User: The target is integration host factor subunit beta from Alphaproteobacteria: MEKNVNKFDIIKILSKKKGLTEKDSKIIIATIIDEITQALRFGDRVEFRGFGVFYVKKREERTARNPKTGEKIVTDKKNIPYFKMSKILYEYINQ

The starting minibinder is: SYKEELKQLLKQLQEIREKLQEIYEEAAEEGEDGEEAKEELDELMFLLAIARMIVMEMIEEED

Co-folded model of the target and the binder:
């Protein structure tokens, strides 16, 4: 059976697996998500051993030209997150 | 754009999830012979769910 796992489902799973209240699991999950999100926004590398690594490339402001109008376009200044699979994950999903 | 890059990352994570889900279902069909693989896949699926939510939150904050 195919199901999309949302935040509420994860909270329940963690509560059952670890014997935590749903209140405590909700706090833990929210904290994990917030901390990692902020780390990526600051340009930090976040590694999940056995899964992969999130990293960022800082995009400096650049100018480019719109090929239709010739107008200069300023690109996004924010850190762009990328994900690279660990060797373990890669082997699971490829060959 | 930044938001489009985040959506591409989310798509990548979703594709990985779909492949792992297929492997998980195959392991479940093998019964006890696939038990160790199912435990490892459970951990990967949990991490994928977290990773996907992180990217979704970043997309929402862009709005």
């Amino acid at each position: 059976m195919e199901k999309n796992v949302n935040k509420f489902d994860i909270i329940k799973i963690l509560s059952k697996k670890k014997g935590l209240t749903e209140k405590d699991s909700k706090i833990i999950i929210a904290t994990i998500i917030d901390e990692i999100t902020q780390a990526l926004r600051f340009g930090d590398r976040v590694e999940f051993r056995g899964f992969g690594v999130f990293y960022v490339k800082k995009r400096e402001e650049r100018t480019a030209r719109n090929p239709k109008t010739g107008e200069k376009i300023v690109t996004d200044k924010k850190n762009i997150p990328y994900f690279k699979m660990s060797k373990i994950l890669y082997e699971y999903i490829n060959q | 754009s930044y938001k489009e890059e985040l959506k591409q990352l989310l798509k990548q994570l979703q594709e990985i999830r779909e492949k792992l889900q297929e492997i998980y279902e195959e392991a479940a069909e093998e019964g006890e012979d696939g038990e160790e693989a199912k435990e490892e896949l459970d951990e990967l699926m949990f991490l994928l769910a977290i990773a996907r939510m992180i990217v979704m939150e970043m997309i929402e904050e862009e709005d």

Where does it sit?

Reply: Its two helices cover a largely hydrophobic site. Helix 1 meets target Pro81, Phe83, Leu89 and Ile93, while helix 2 meets target Ile10, Ile33, Phe48, Phe51 and Tyr92. All structures and binding effects here are computed, not measured.

User: If the binder acquires Glu40 to Ser, Phe46 to Val and Ala49 to Asp, which way does binding move?

Reply: Downward, by prediction, with no reliable pose. These helix 2 residues originally contact target Tyr92, Ile10 and Ile29. Shrinking two and putting a charge beside Ile10 may all contribute.

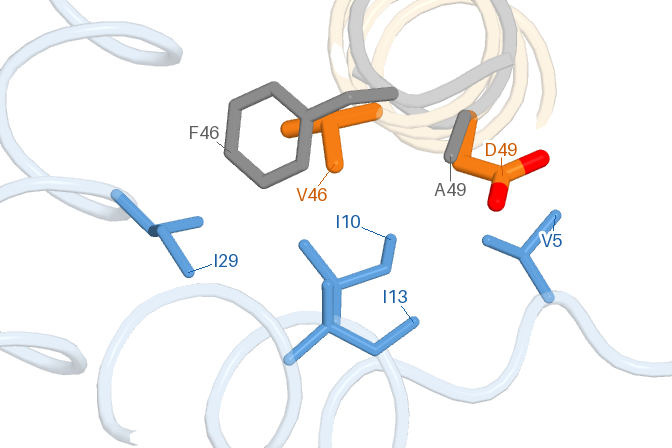
Phe46 to Val and Ala49 to Asp near target Ile10 and Ile29, with old side chains gray, new ones orange and target residues blue. Dashes in these pictures mark polar contacts in a single prediction; the text counts only contacts that most of the models share.

User: After Glu26 to Lys, Asp42 to Glu and Arg52 to Gln, does binding go down?

Reply: Yes, predicted binding falls sharply, and placement becomes uncertain. Binder Glu26 has no steady partner, while Asp42 and Arg52 only graze target Lys17 and Val5, so contacts don't explain it.

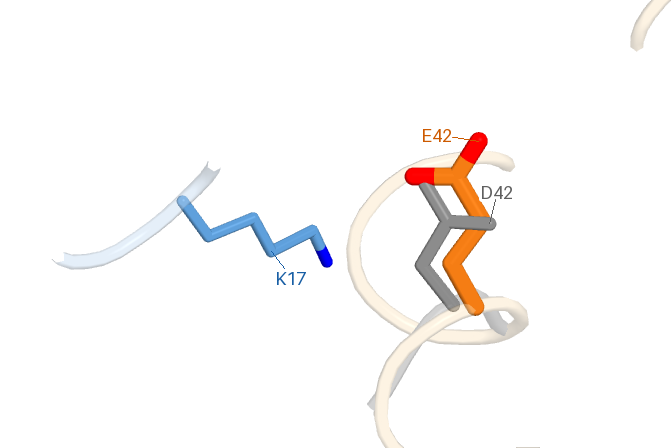
Asp42 to Glu near target Lys17, overlaid on the earlier pose.

User: With Glu57 to Gln, would the binder hold more firmly?

Reply: Yes, more firmly, as modelled. On helix 2, Glu57 sits near the like charge of target Asp34. Neutral Gln hydrogen-bonds to Asp34 and rests against target Ile33, probably replacing repulsion with attraction. Binder Glu5 also gains a salt bridge to target Arg59. This becomes the working design.

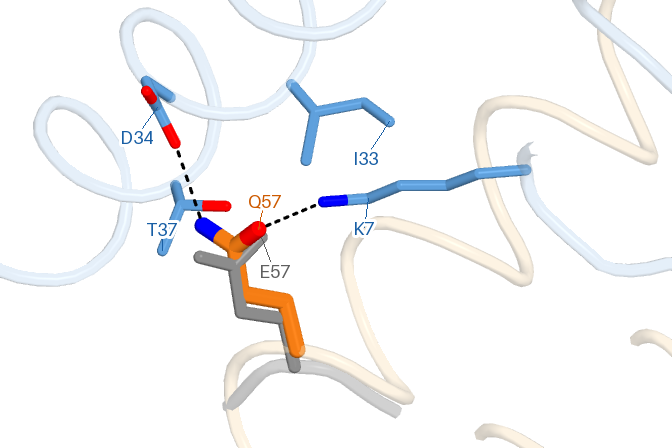
Glu57 to Gln beside target Ile33 and Asp34.

User: Suppose it acquires Glu40 to Ala, Ile54 to Phe and Gln57 to Leu. Where does binding go?

Reply: Far downward in the prediction, without a dependable pose. Ala and Leu cannot keep the side-chain hydrogen bonds to target Tyr92 and Asp34, and Phe may crowd target Ile33, Ile36 and Thr37.

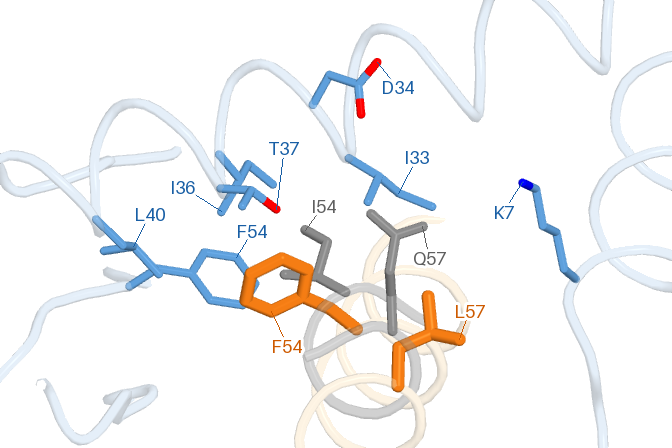
Ile54 to Phe and Gln57 to Leu near target Ile33, Asp34 and Ile36.

User: Does binding fall after Leu20 to Trp, Asp42 to Leu and Leu48 to Met?

Reply: Yes, a large drop is predicted, and the new contacts are unclear. Binder Leu20 lies against target Leu89 and Ile93, and Leu48 against target Phe51. Bulky Trp may not fit, though no substitution is isolated.

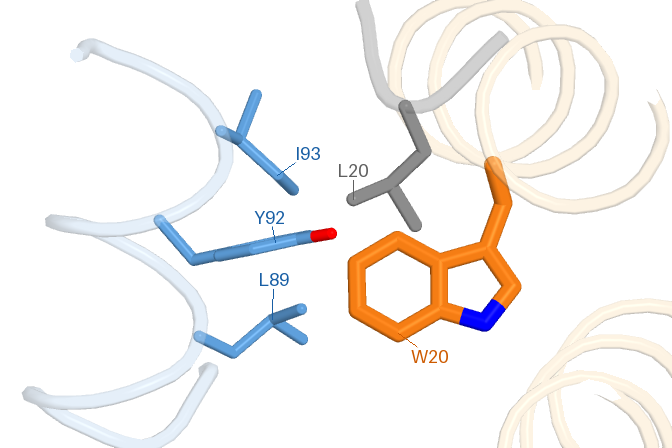
Leu20 to Trp near target Leu89, Tyr92 and Ile93.

User: Would Ile16 to Leu, Leu20 to Met and Phe46 to Ile tighten the hold?

Reply: No, the computed hold is much looser, with no settled pose. Binder Ile16 and Leu20 cover the target patch from Phe83 to Ile93, and Phe46 covers target Ile10, Ile13 and Leu14. All stay hydrophobic, suggesting that shape matters too.

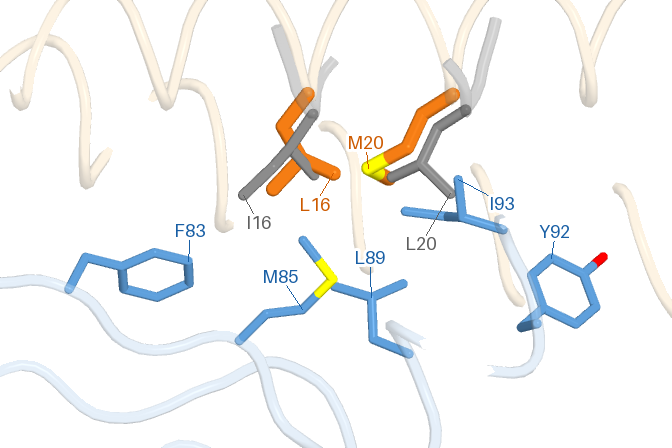
Ile16 to Leu and Leu20 to Met near target Phe83, Leu89 and Ile93.

User: Which way would binding move with Phe46 to Leu, Arg52 to Glu and Glu62 to Leu?

Reply: Steeply downward, by prediction, leaving the pose uncertain. The binder gives up an aromatic ring beside target Ile10 and a salt bridge to target Arg41, and reverses a charge near target Val5. Any could matter.

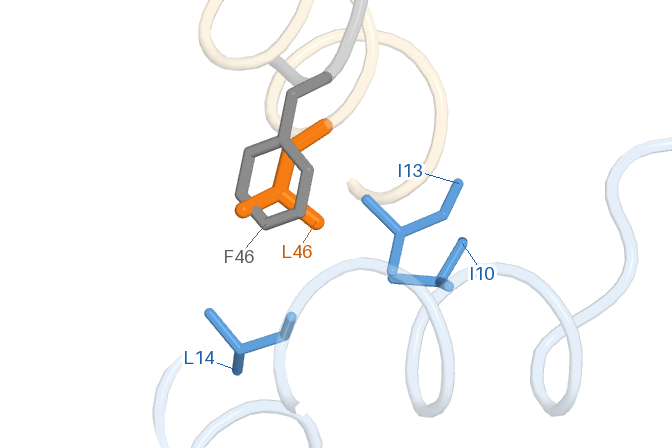
Phe46 to Leu beside target Ile10, Ile13 and Leu14.

User: Does Leu9 to Ile alone lower binding?

Reply: Yes, predicted binding drops greatly, and no reliable pose emerges. On helix 1, Leu9 nestles among target Phe54, Pro81, Tyr82 and Phe83. Ile is the same size but branches nearer the backbone, which probably suits this pocket poorly.

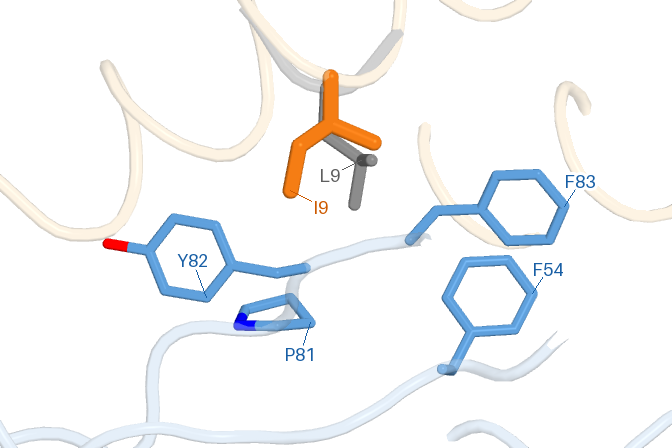
Leu9 to Ile among target Phe54, Pro81, Tyr82 and Phe83, overlaid on the earlier pose.

User: Would Arg17 to Tyr give a firmer hold?

Reply: No, a weaker one is expected. On helix 1, Arg17 only brushes target Val5, whereas Tyr packs against it, and binder Leu13 and Leu47 gain contacts too. The added contacts don't explain the decline.

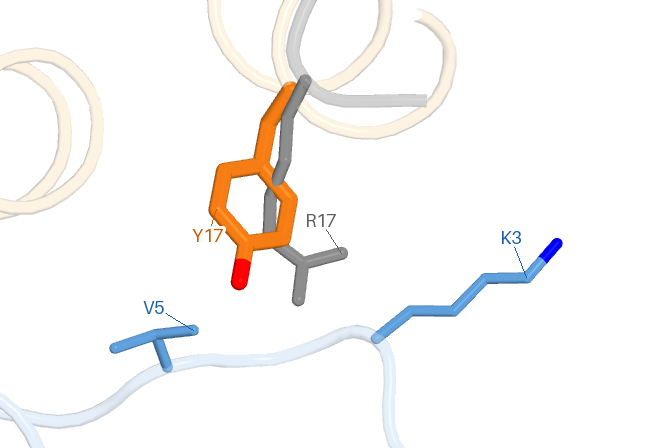
Arg17 to Tyr near target Lys3 and Val5.

User: If the working design takes Tyr2 to Lys, Lys19 to Leu and Glu62 to Met, where does binding head?

Reply: Far downward, as modelled, with placement unresolved. Binder Tyr2 hydrogen-bonds to target Arg41, Glu62 forms a salt bridge with that arginine, and Lys19 touches target Ile93. Adding a positive charge and removing a negative one near Arg41 may be unfavorable.

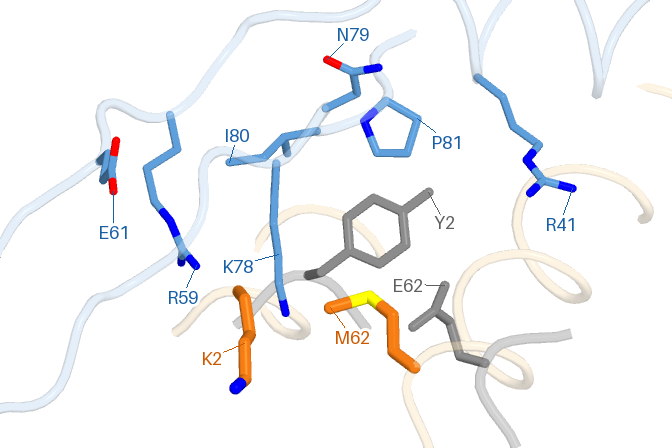
Tyr2 to Lys and Glu62 to Met near target Arg41, Lys78 and Ile80.

User: After Gln14 to Ser, does binding go down?

Reply: No, predicted binding stays about level. Neither side chain has a lasting target contact at this helix 1 position, which may explain the tolerance. The working design keeps Gln14.

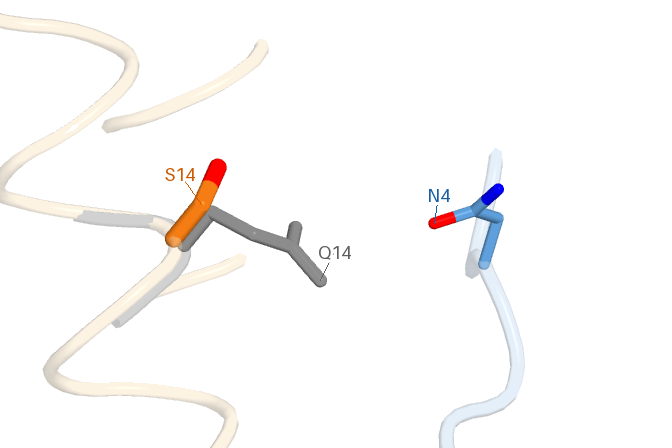
Gln14 to Ser near target Asn4.

User: Would the binder hold more firmly with Glu35 to Lys, Glu40 to Tyr and Leu47 to Lys?

Reply: Yes, the prediction is a firmer hold. On helix 2, Lys47 keeps Leu's contact with target Phe51, touches target Phe48 and hydrogen-bonds to the backbone of target Arg49. Its long carbon chain and charged tip plausibly suit this aromatic patch with a polar edge. Binder Tyr40 packs against target Tyr92 in place of a hydrogen bond, while position 35 still has no steady partner. Binder Gln21 and Tyr24 also reach target Lys3. The credit cannot be divided, and all three substitutions carry forward.

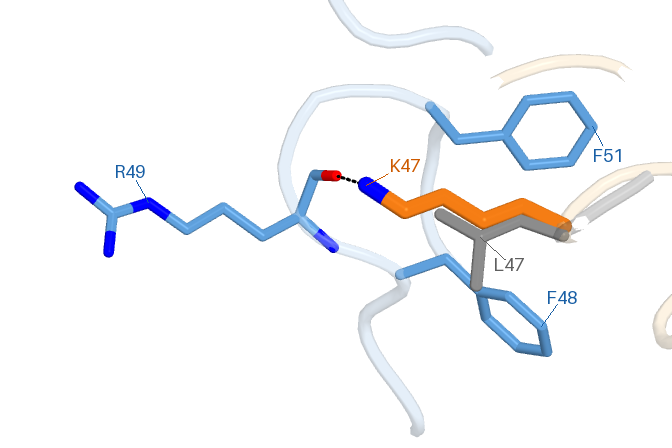
Leu47 to Lys beside target Phe48, Arg49 and Phe51.

User: With Ile23 to Leu, Ile54 to Val and Glu61 to Leu added, which way does binding move?

Reply: Upward, by prediction. Binder Leu23 now touches target Ile93 as well as Tyr92. The smaller Val54 keeps target Ile33 and Ile36 and adds Thr37, to which binder Gln57 now hydrogen-bonds. Binder Leu61 rests against target Arg41, which loses its salt bridges to binder Glu61 and Glu62. Better packing may outweigh that loss. The three enter the working design together.

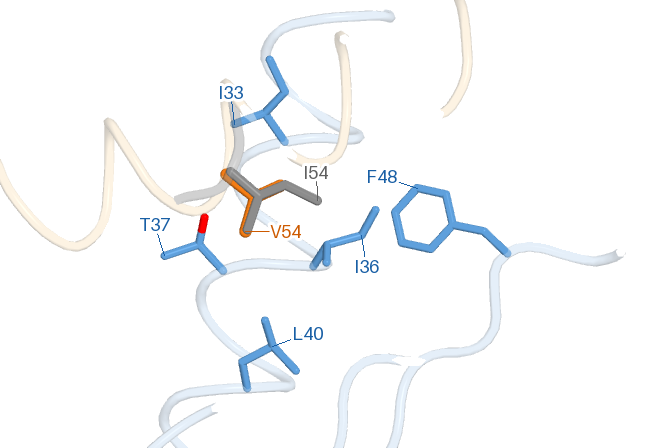
Ile54 to Val beside target Ile33, Ile36 and Thr37.

User: Does binding drop after Leu9 to Phe, Gln21 to Pro and Ala37 to Ile?

Reply: Yes, computed binding plunges, with no trustworthy pose. Phe may overfill the pocket around binder Leu9. Pro removes a side chain touching target Glu2 and Lys3 and may distort helix 1. Binder Ala37 only skims target Tyr92 beforehand.

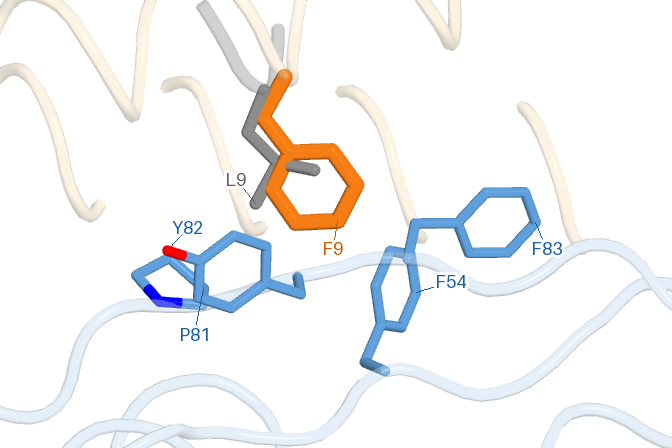
Leu9 to Phe among target Phe54, Pro81, Tyr82 and Phe83.

User: Would Arg17 to Tyr, Lys19 to Leu and Tyr40 to Leu strengthen the hold?

Reply: No, the modelled hold is much weaker. Tyr17 gains hydrogen bonds to the target backbone at Lys3 and Val5, and the leucines keep contact with target Ile93 and Tyr92. However, binder Tyr24, Asp42 and Met45 lose their contacts with target Lys3, including a salt bridge, which may cost more than is gained.

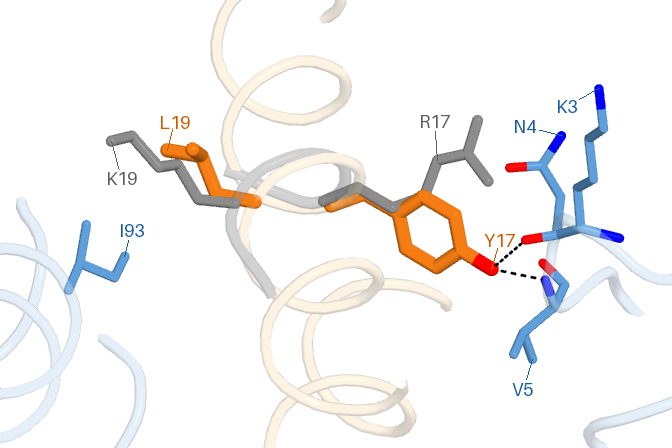
Arg17 to Tyr and Lys19 to Leu near target Lys3, Val5 and Ile93.

User: And if the working design acquires Leu6 to Met, Leu41 to Ile and Val55 to Ile?

Reply: Predicted binding stays roughly flat. Binder Met6 and Ile41 retain target Pro81 and Tyr92, while Ile55 loosens its contact with target Phe54. Gains and losses elsewhere may cancel. These substitutions are not kept.

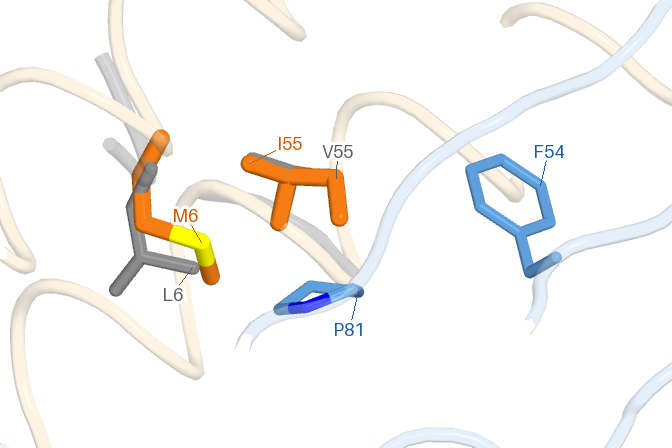
Leu6 to Met and Val55 to Ile near target Phe54 and Pro81.

User: Which design is best overall?

Reply: The one carrying Leu23, Lys35, Tyr40, Lys47, Val54, Gln57 and Leu61, which is predicted to bind far better than the start: SYKEELKQLLKQLQEIREKLQELYEEAAEEGEDGKEAKEYLDELMFKLAIARMVVMQMIELED

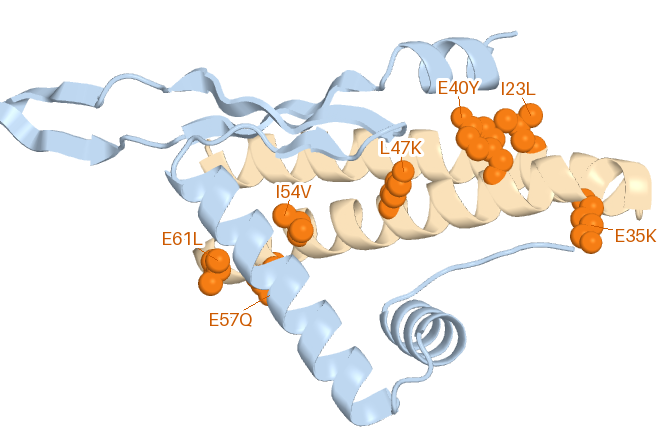
The final complex, with the target pale blue, the binder pale orange and the substituted side chains as orange spheres.

User: What does this target want from a binder?

Reply: The predictions favor a closely fitted hydrophobic face. On helix 1, that means Leu9 in the pocket by target Phe54 and Phe83, with aliphatic side chains at 16, 20 and 23 extending toward target Ile93. On helix 2, they favor Phe46 against target Ile10, a compact aliphatic residue at 54 and neutral, polar Gln57 beside target Asp34. Binder Tyr40, Lys47 and Leu61 appear to suit target Tyr92, Phe51 and Arg41, respectively. Of these preferences, only Leu9 and Gln57 rest on single substitutions.

The predictions disfavor Glu at binder position 57, Ile at 9 and Tyr at 17. Less certainly, they argue against large aromatics at 9, 20 or 54, smaller residues at 46 and proline within helix 1.